Client: An isoleucine in a loop of my target, a STAS domain-containing protein from Actinomycetes, has binder side chains gathered around it. The binder is a 90-residue minibinder.

Target sequence: MTENSLTVPAYNPAIGVVAPAEGGTVTVEIVDGSVEIFGDSAGLRDLARMCLALADPRAPDGAHIHLDAGINPLDHGSASLMLARHSLPPTP

Starting binder: NIENPLTDDKEEVQEVARRLEEYKAGLARGDPDPETEAYANELFKYVPYRYGGLSDPEGFDIKTLSDEDIQLSAAFAEQLIDRALEYLAQ

Modelled complex:
């Protein structure tokens, strides 16, 4: 497959939010309160797949992905990252 | 909560791969070893829990999954393991 497109499995509540990985590298740095994200092509696509999987309309509010430094796609020197979906919480 | 089994030690990640294959072999025989099944249960919790889509991680029980869902979870676990090993080889 050589097209510039991304595919992720449809949300399945029995197995949760999952995204295929190409095995790229991403580094997250926090500089003066700003988040800087650097990645090779595969790493940026891996991150994009995670965002796409979370964006599935069928995924529950509050679904999230924890990315630990040193584990695909985050490089050993990276800050950890959490990607989460939510609507605004309802007012009680 | 399970600690991340995909460490920065290649031999440890290779062991995760071996244990997943042992579980799959047991499933194919219809007789998964209980210790291997317990390990797979924790590994499969990590895959969806890492992505945060599992609504009840404490209640997760691999024995209640359909065969199709087991195969999908194993395939995603294998993918994560393969990518970790490729990363460590660089």
């Amino acid at each position: 497959m050589t097209e510039n497109s991304l595919t992720v499995p449809a949300y399945n509540p029995a197995i949760g939010v999952v995204a295929p990985a190409e095995g790229g590298t991403v580094t997250v740095e926090i500089v003066d309160g700003s988040v800087e994200i650097f990645g090779d092509s595969a790493g940026l696509r891996d991150l994009a797949r995670m965002c796409l999987a979370l964006a599935d309309p069928r995924a529950p509010d509050g679904a999230h992905i924890h990315l630990d430094a040193g584990i695909n796609p985050l490089d050993h020197g990276s800050a950890s990252l959490m990607l989460a979906r939510h609507s605004l919480p309802p007012t009680p | 909560n399970i600690e991340n089994p995909l460490t920065d030690d290649k031999e440890e990640v290779q062991e995760v791969a071996r244990r997943l294959e042992e579980y799959k072999a047991g499933l194919a025989r219809g007789d998964p070893d209980p210790e291997t099944e317990a390990y797979a249960n924790e590994l499969f919790k990590y895959v969806p829990y890492r992505y945060g889509g599992l609504s009840d991680p404490e209640g997760f029980d691999i024995k209640t999954l359909s065969d199709e869902d087991i195969q999908l979870s194993a395939a995603f676990a294998e993918q994560l393991i393969d990518r970790a090993l490729e990363y460590l080889a660089q």

How do they fit together?

Consultant: Every structure and outcome here is a computed prediction, with no binding measurements behind it. That isoleucine is target I15, and binder P48, D69 and L72 lie against it. Binder R50 and G52 make backbone hydrogen bonds with the target strand carrying H64 and H66, while the binder's third helix runs along target loops from N12 to A21 and from G70 to H76. Each mutant is compared with the parent, meaning the best design so far.

Client: Binder Y87, in the third helix, rests against target G70 and H76. Does Y87I reduce how well the binder holds on?

Consultant: Yes, the predicted hold is reduced, and the mutant has no reliable placement on the target. Isoleucine is shorter and branches near the backbone, so it probably cannot cover the surface that the flat tyrosine ring reaches.

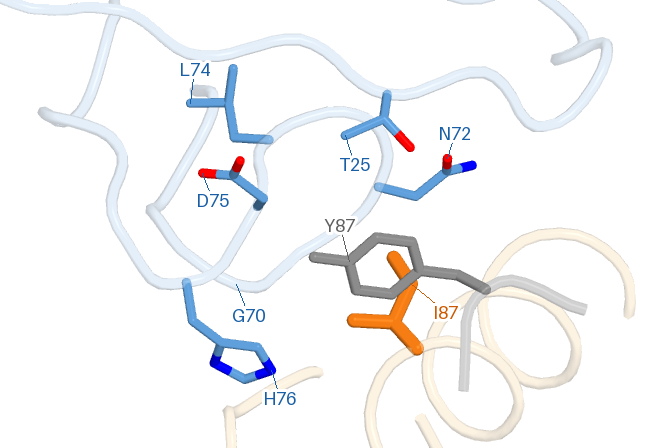
Binder Y87I, with the old side chain gray, the new one orange, and target residues including G70 and H76 blue. Each close-up shows one of several predicted models, with close polar atoms joined by dashes; the text follows the consensus of the predictions, so the two can differ.

Client: In the same helix, binder Q79 touches target A21 and hydrogen-bonds to its backbone. Is Q79F a stronger binder than the parent, or a weaker one?

Consultant: A weaker one, as modelled, and its position on the target is uncertain. Phenylalanine's side chain cannot replace that hydrogen bond, and its bulk may fit poorly against the loop.

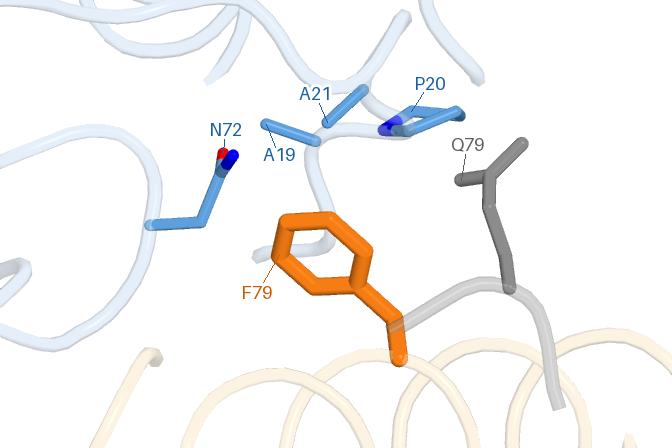
Binder Q79F beside target A19, P20 and A21.

Client: Binder S55, in the loop after the second helix, makes no consistent target contact. How does S55T rank against the parent?

Consultant: The mutant is predicted to bind more strongly and becomes the parent. T55 meets target P60 and A63, and the binder shifts: its Y51 gains contact with target I71 and D68, including a hydrogen bond to D68, while its G52 loses the backbone bond to target H64. The added methyl group may give the loop a foothold that favors this arrangement.

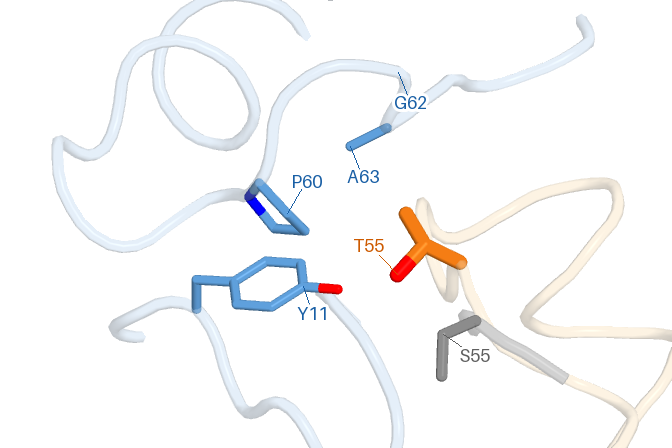
Binder S55T with target Y11, P60, G62 and A63.

Client: Binder P48, in the second helix, now only grazes target I15. Does P48L loosen the hold?

Consultant: No, the computed hold becomes firmer, and L48 is carried forward. It sits against target I15, although binder Q79 loses a hydrogen bond to the backbone of target A19. Leucine reaches farther than proline and probably buries more of the hydrophobic isoleucine.

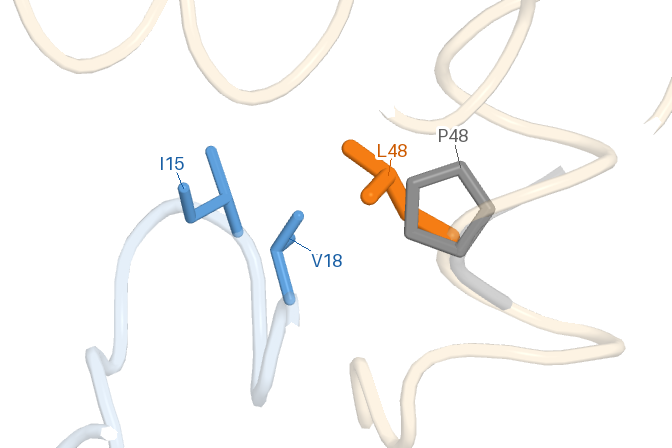
Binder P48L beside target I15 and V18.

Client: Binder L65, in a loop, also leans on target I15. Which describes L65F, stronger or weaker?

Consultant: Weaker, by prediction. F65 still contacts I15, but the hydrogen bond from the backbone of binder G53 to target Y11 disappears. Fitting a larger, rigid ring here may displace the binder's loop.

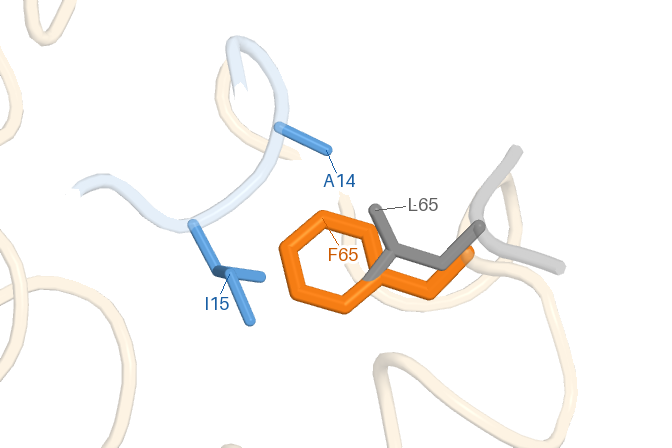
Binder L65F next to target A14 and I15.

Client: Binder Y51, in the second helix, lies against target H66, D68 and I71 and hydrogen-bonds to D68. Rank Y51F against the parent.

Consultant: The parent is expected to bind more strongly. Of those partners, F51 keeps only I71. The substitution removes just the hydroxyl, which suggests that its bond to the target's aspartate both adds attraction and positions the ring.

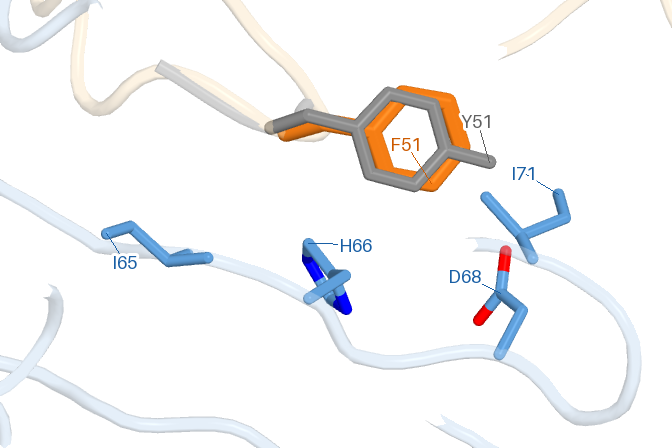
Binder Y51F among target I65, H66, D68 and I71.

Client: Y51V puts a small branched side chain in place of that tyrosine by target H66, D68 and I71. Does it reduce the hold?

Consultant: Yes, the predicted hold is greatly reduced. V51 only brushes target V17, I65 and H66. Binder Y49 loses its contacts with target H64, and binder G53 its bond to target Y11. New contacts, including a hydrogen bond from binder Y46 to target D68, do not compensate. Valine seems too short to fill the ring's space.

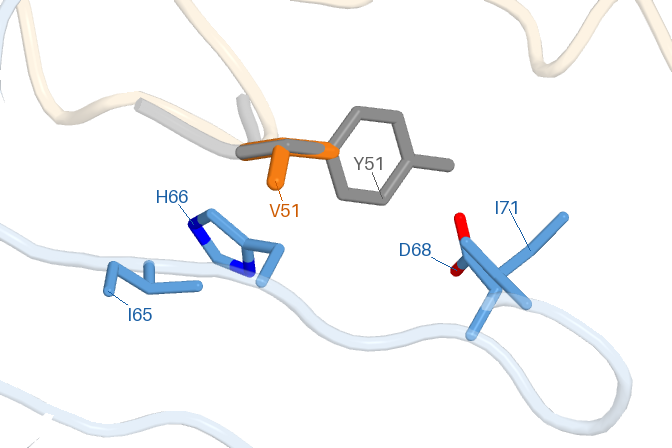
Binder Y51V with target I65, H66, D68 and I71.

Client: Binder loop residue F60 lightly touches target A14 and I15. Is F60Y stronger or weaker than the parent?

Consultant: It is modelled as weaker. Y60 makes the same faint contacts, so they do not explain the result.

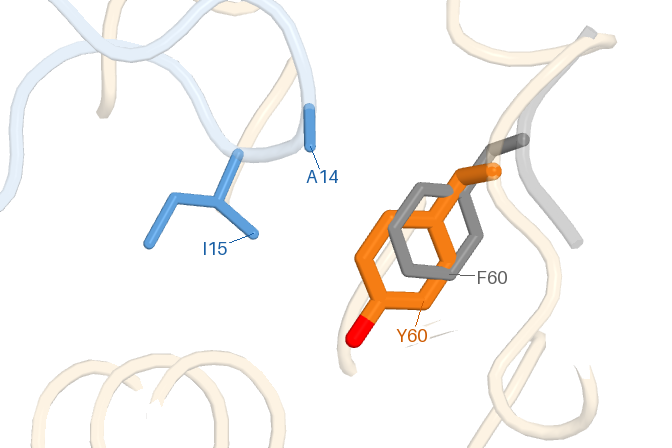
Binder F60Y near target A14 and I15.

Client: Binder T55 sits against target P60 and A63. Which binds more strongly, T55P or the parent?

Consultant: Neither; they look about equivalent in the predictions, so T55 stays. P55 touches target P60 and G62. Elsewhere, binder R83 gains contact with target I71, and binder Q90 a hydrogen bond to target H76. Both threonine and proline offer more nonpolar surface than serine, which may be what suits target P60.

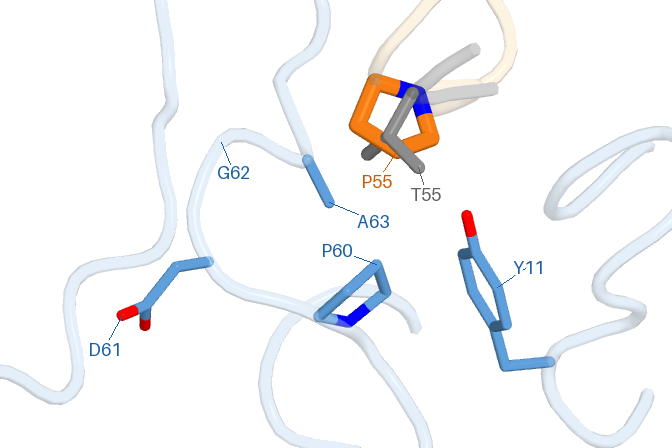
Binder T55P beside target P60, G62 and A63.

Client: Y51N puts an amide where the binder's tyrosine meets target H66, D68 and I71. Does the hold suffer?

Consultant: Yes, the computed hold is far weaker. N51 hydrogen-bonds to the backbone of target H66, and binder R83 picks up target I71, but the tyrosine's packing and its bond to D68 are gone. A polar group apparently cannot serve without the ring's reach and surface.

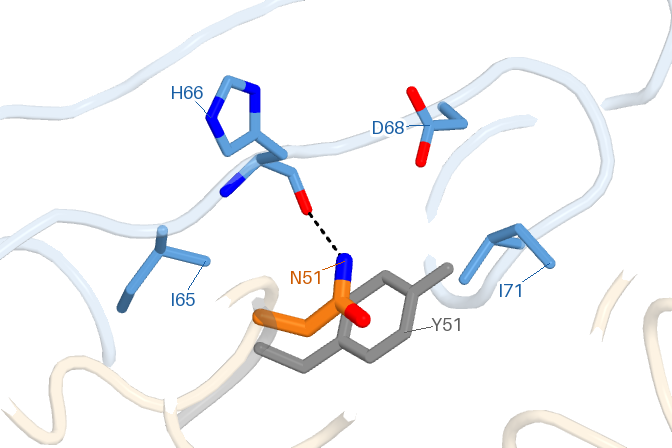
Binder Y51N amid target I65, H66, D68 and I71.

Client: Y51K replaces that same tyrosine, and it comes paired with F76I, where the binder's third helix rests on target V18. Is this double mutant stronger or weaker?

Consultant: Much weaker, the prediction says, with no dependable bound arrangement. Lysine could in principle pair with target D68, but both aromatic rings are lost. The result fits the other substitutions of Y51, though the blame cannot be divided between the two changes.

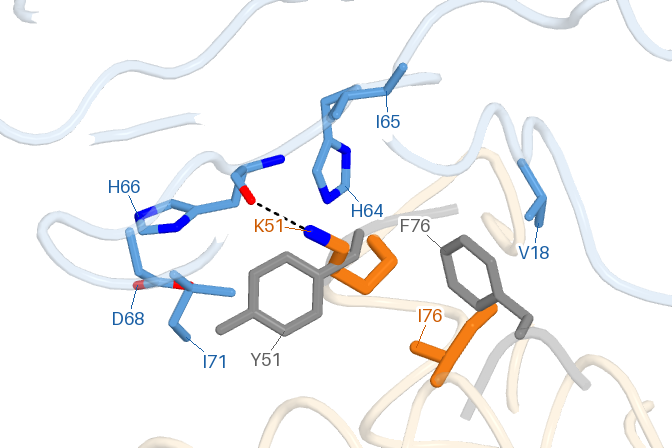
Binder Y51K and F76I with target V18, H66, D68 and I71.

Client: F76W alone enlarges the binder's ring on target V18. How does it rank against the parent?

Consultant: The parent is predicted to bind far more strongly. W76 keeps target V18 and adds A19, so the contacts give no clear reason. Perhaps the larger ring keeps the helix from seating properly.

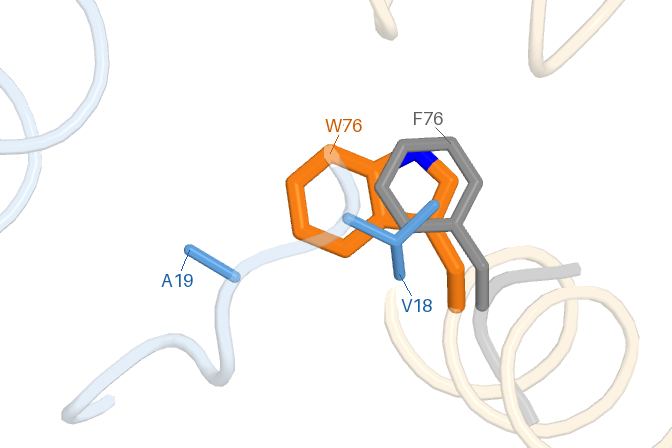
Binder F76W beside target V18 and A19.

Client: Binder R83, in the third helix, hydrogen-bonds to the backbone of target G24. Does R83E weaken the hold?

Consultant: Yes, the modelled hold is reduced. E83 instead contacts target N72 and bonds to its backbone, while binder Y51 loses target I71. Glutamate cannot donate hydrogen bonds to backbone carbonyls as arginine does, and its charge may be unwelcome on this acidic target.

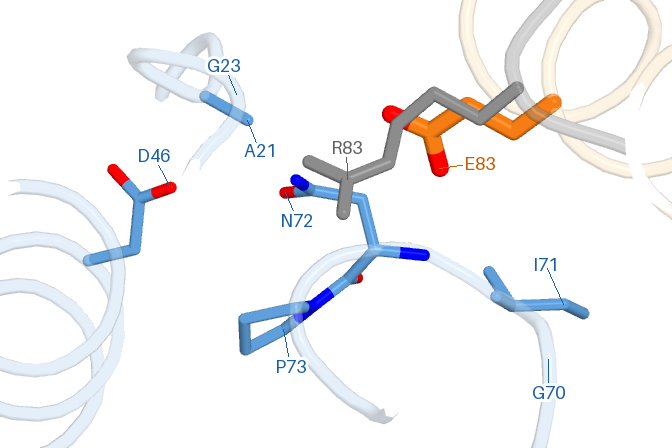
Binder R83E with target G23, D46, I71 and N72.

Client: Binder G52, just after the second helix, now makes a backbone-to-backbone hydrogen bond with target V17. Is G52A a stronger binder or a weaker one?

Consultant: A stronger one, as computed, and it becomes the parent. A52 keeps that bond. Farther away, binder R83 gains packing and a hydrogen bond at target G23, and binder Y87 bonds to the backbone of target P73. Alanine is less flexible than glycine and may steady the loop in its bound shape.

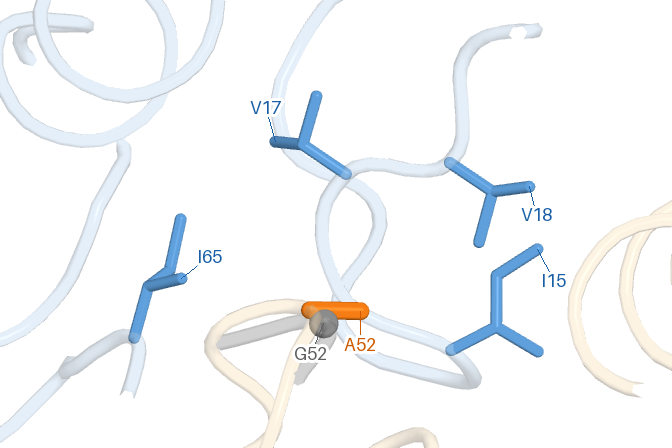
Binder G52A near target I15, V17, V18 and I65.

Client: In this parent, binder R83 bonds to the backbones of target G23 and G24 and to N72, and lies against G23 and N72. Which ranks higher, R83A or the parent?

Consultant: The parent has the stronger predicted binding. A83 retains only the packing against N72. Binder Y87 gains target H76, but binder Y51 loses target I71, and binder Q79 no longer rests on target P20 and A21. Arginine probably ties two target loops together in a way that neither alanine nor glutamate can.

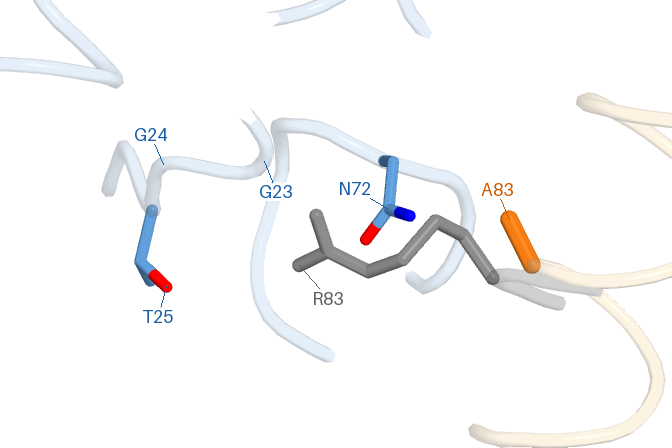
Binder R83A with target G23, G24, T25 and N72.

Client: Binder loop residue L6 touches target I71, and binder A84, in the third helix, skims target G70 and I71. Do L6F and A84R together reduce the hold?

Consultant: No, the hold is predicted to become firmer, and both are kept. F6 stays on target I71, while R84 hydrogen-bonds to the backbone of target A69 and pairs its own backbone with that of G70. Binder L80 and R83 gain contact with target I71, and binder Y51 with target N72, although R83 gives up target G23 and its packing on N72. Fuller burial of I71 and the new bonds may both help, but neither substitution can be credited alone.

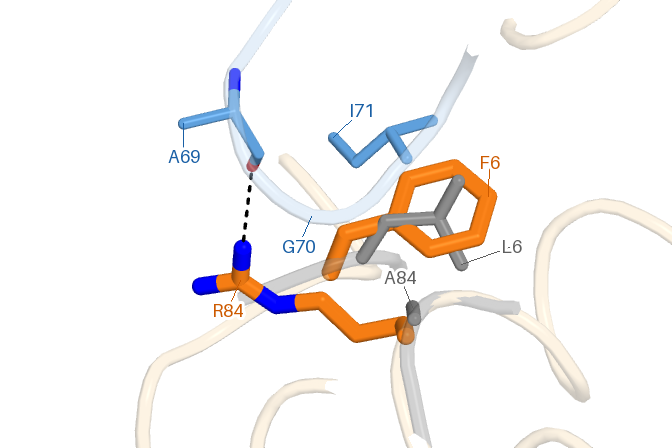
Binder L6F and A84R around target A69, G70 and I71.

Client: Binder L72, in the third helix, rests on target I15. Is L72K stronger or weaker than the parent?

Consultant: Neither; it is expected to bind about equally, so L72 stays. K72 still contacts I15, probably through its hydrocarbon stem, leaving the charged tip free to face water.

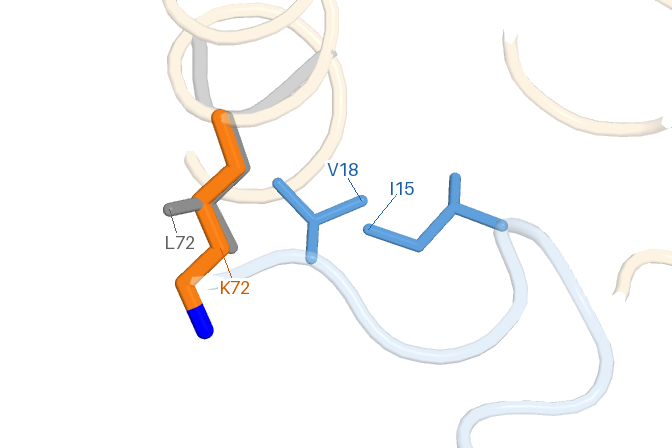
Binder L72K beside target I15 and V18.

Client: Which design comes out best overall?

Consultant: The one carrying L6F, P48L, G52A, S55T and A84R. It is predicted to bind far better than the start, with a confidently modelled interface.

Final binder: NIENPFTDDKEEVQEVARRLEEYKAGLARGDPDPETEAYANELFKYVLYRYAGLTDPEGFDIKTLSDEDIQLSAAFAEQLIDRRLEYLAQ

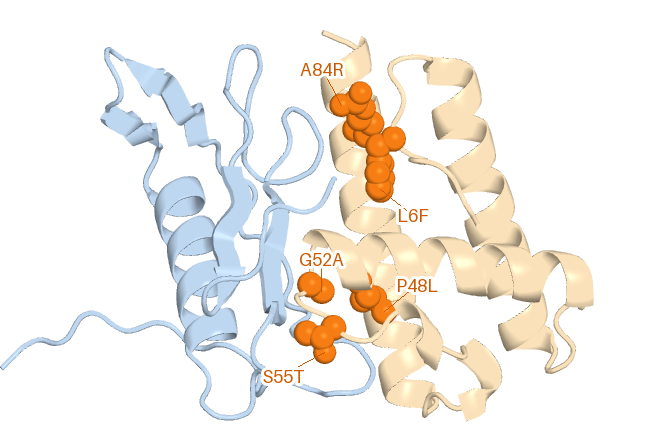
The whole final complex, with the target pale blue, the binder pale orange, and side chains that differ from the start as orange spheres.

Client: What does this target want from a binder?

Consultant: The predictions favor nonpolar cover for target I15 and I71. Around I15, that means leucine at binder positions 48 and 65, with leucine or lysine at 72. Around I71, binder F6 and L80 join Y51, the position with the clearest requirement: a ring for packing and a hydroxyl for target D68.

They also favor hydrogen bonds to the target's backbone. Binder R50 and G53 pair with the strand at target H66 and H64, and binder A52 with target V17. In the binder's third helix, Q79, R83 and R84 reach the backbones of target loops, though R84 is supported only together with F6. Binder position 55 suits threonine or proline, 76 phenylalanine, and 87 tyrosine.

On the binder, the predictions argue against replacing Y51, especially with a small side chain, against enlarging F60, L65 or F76, and against phenylalanine at 79, alanine or glutamate at 83, and isoleucine at 87.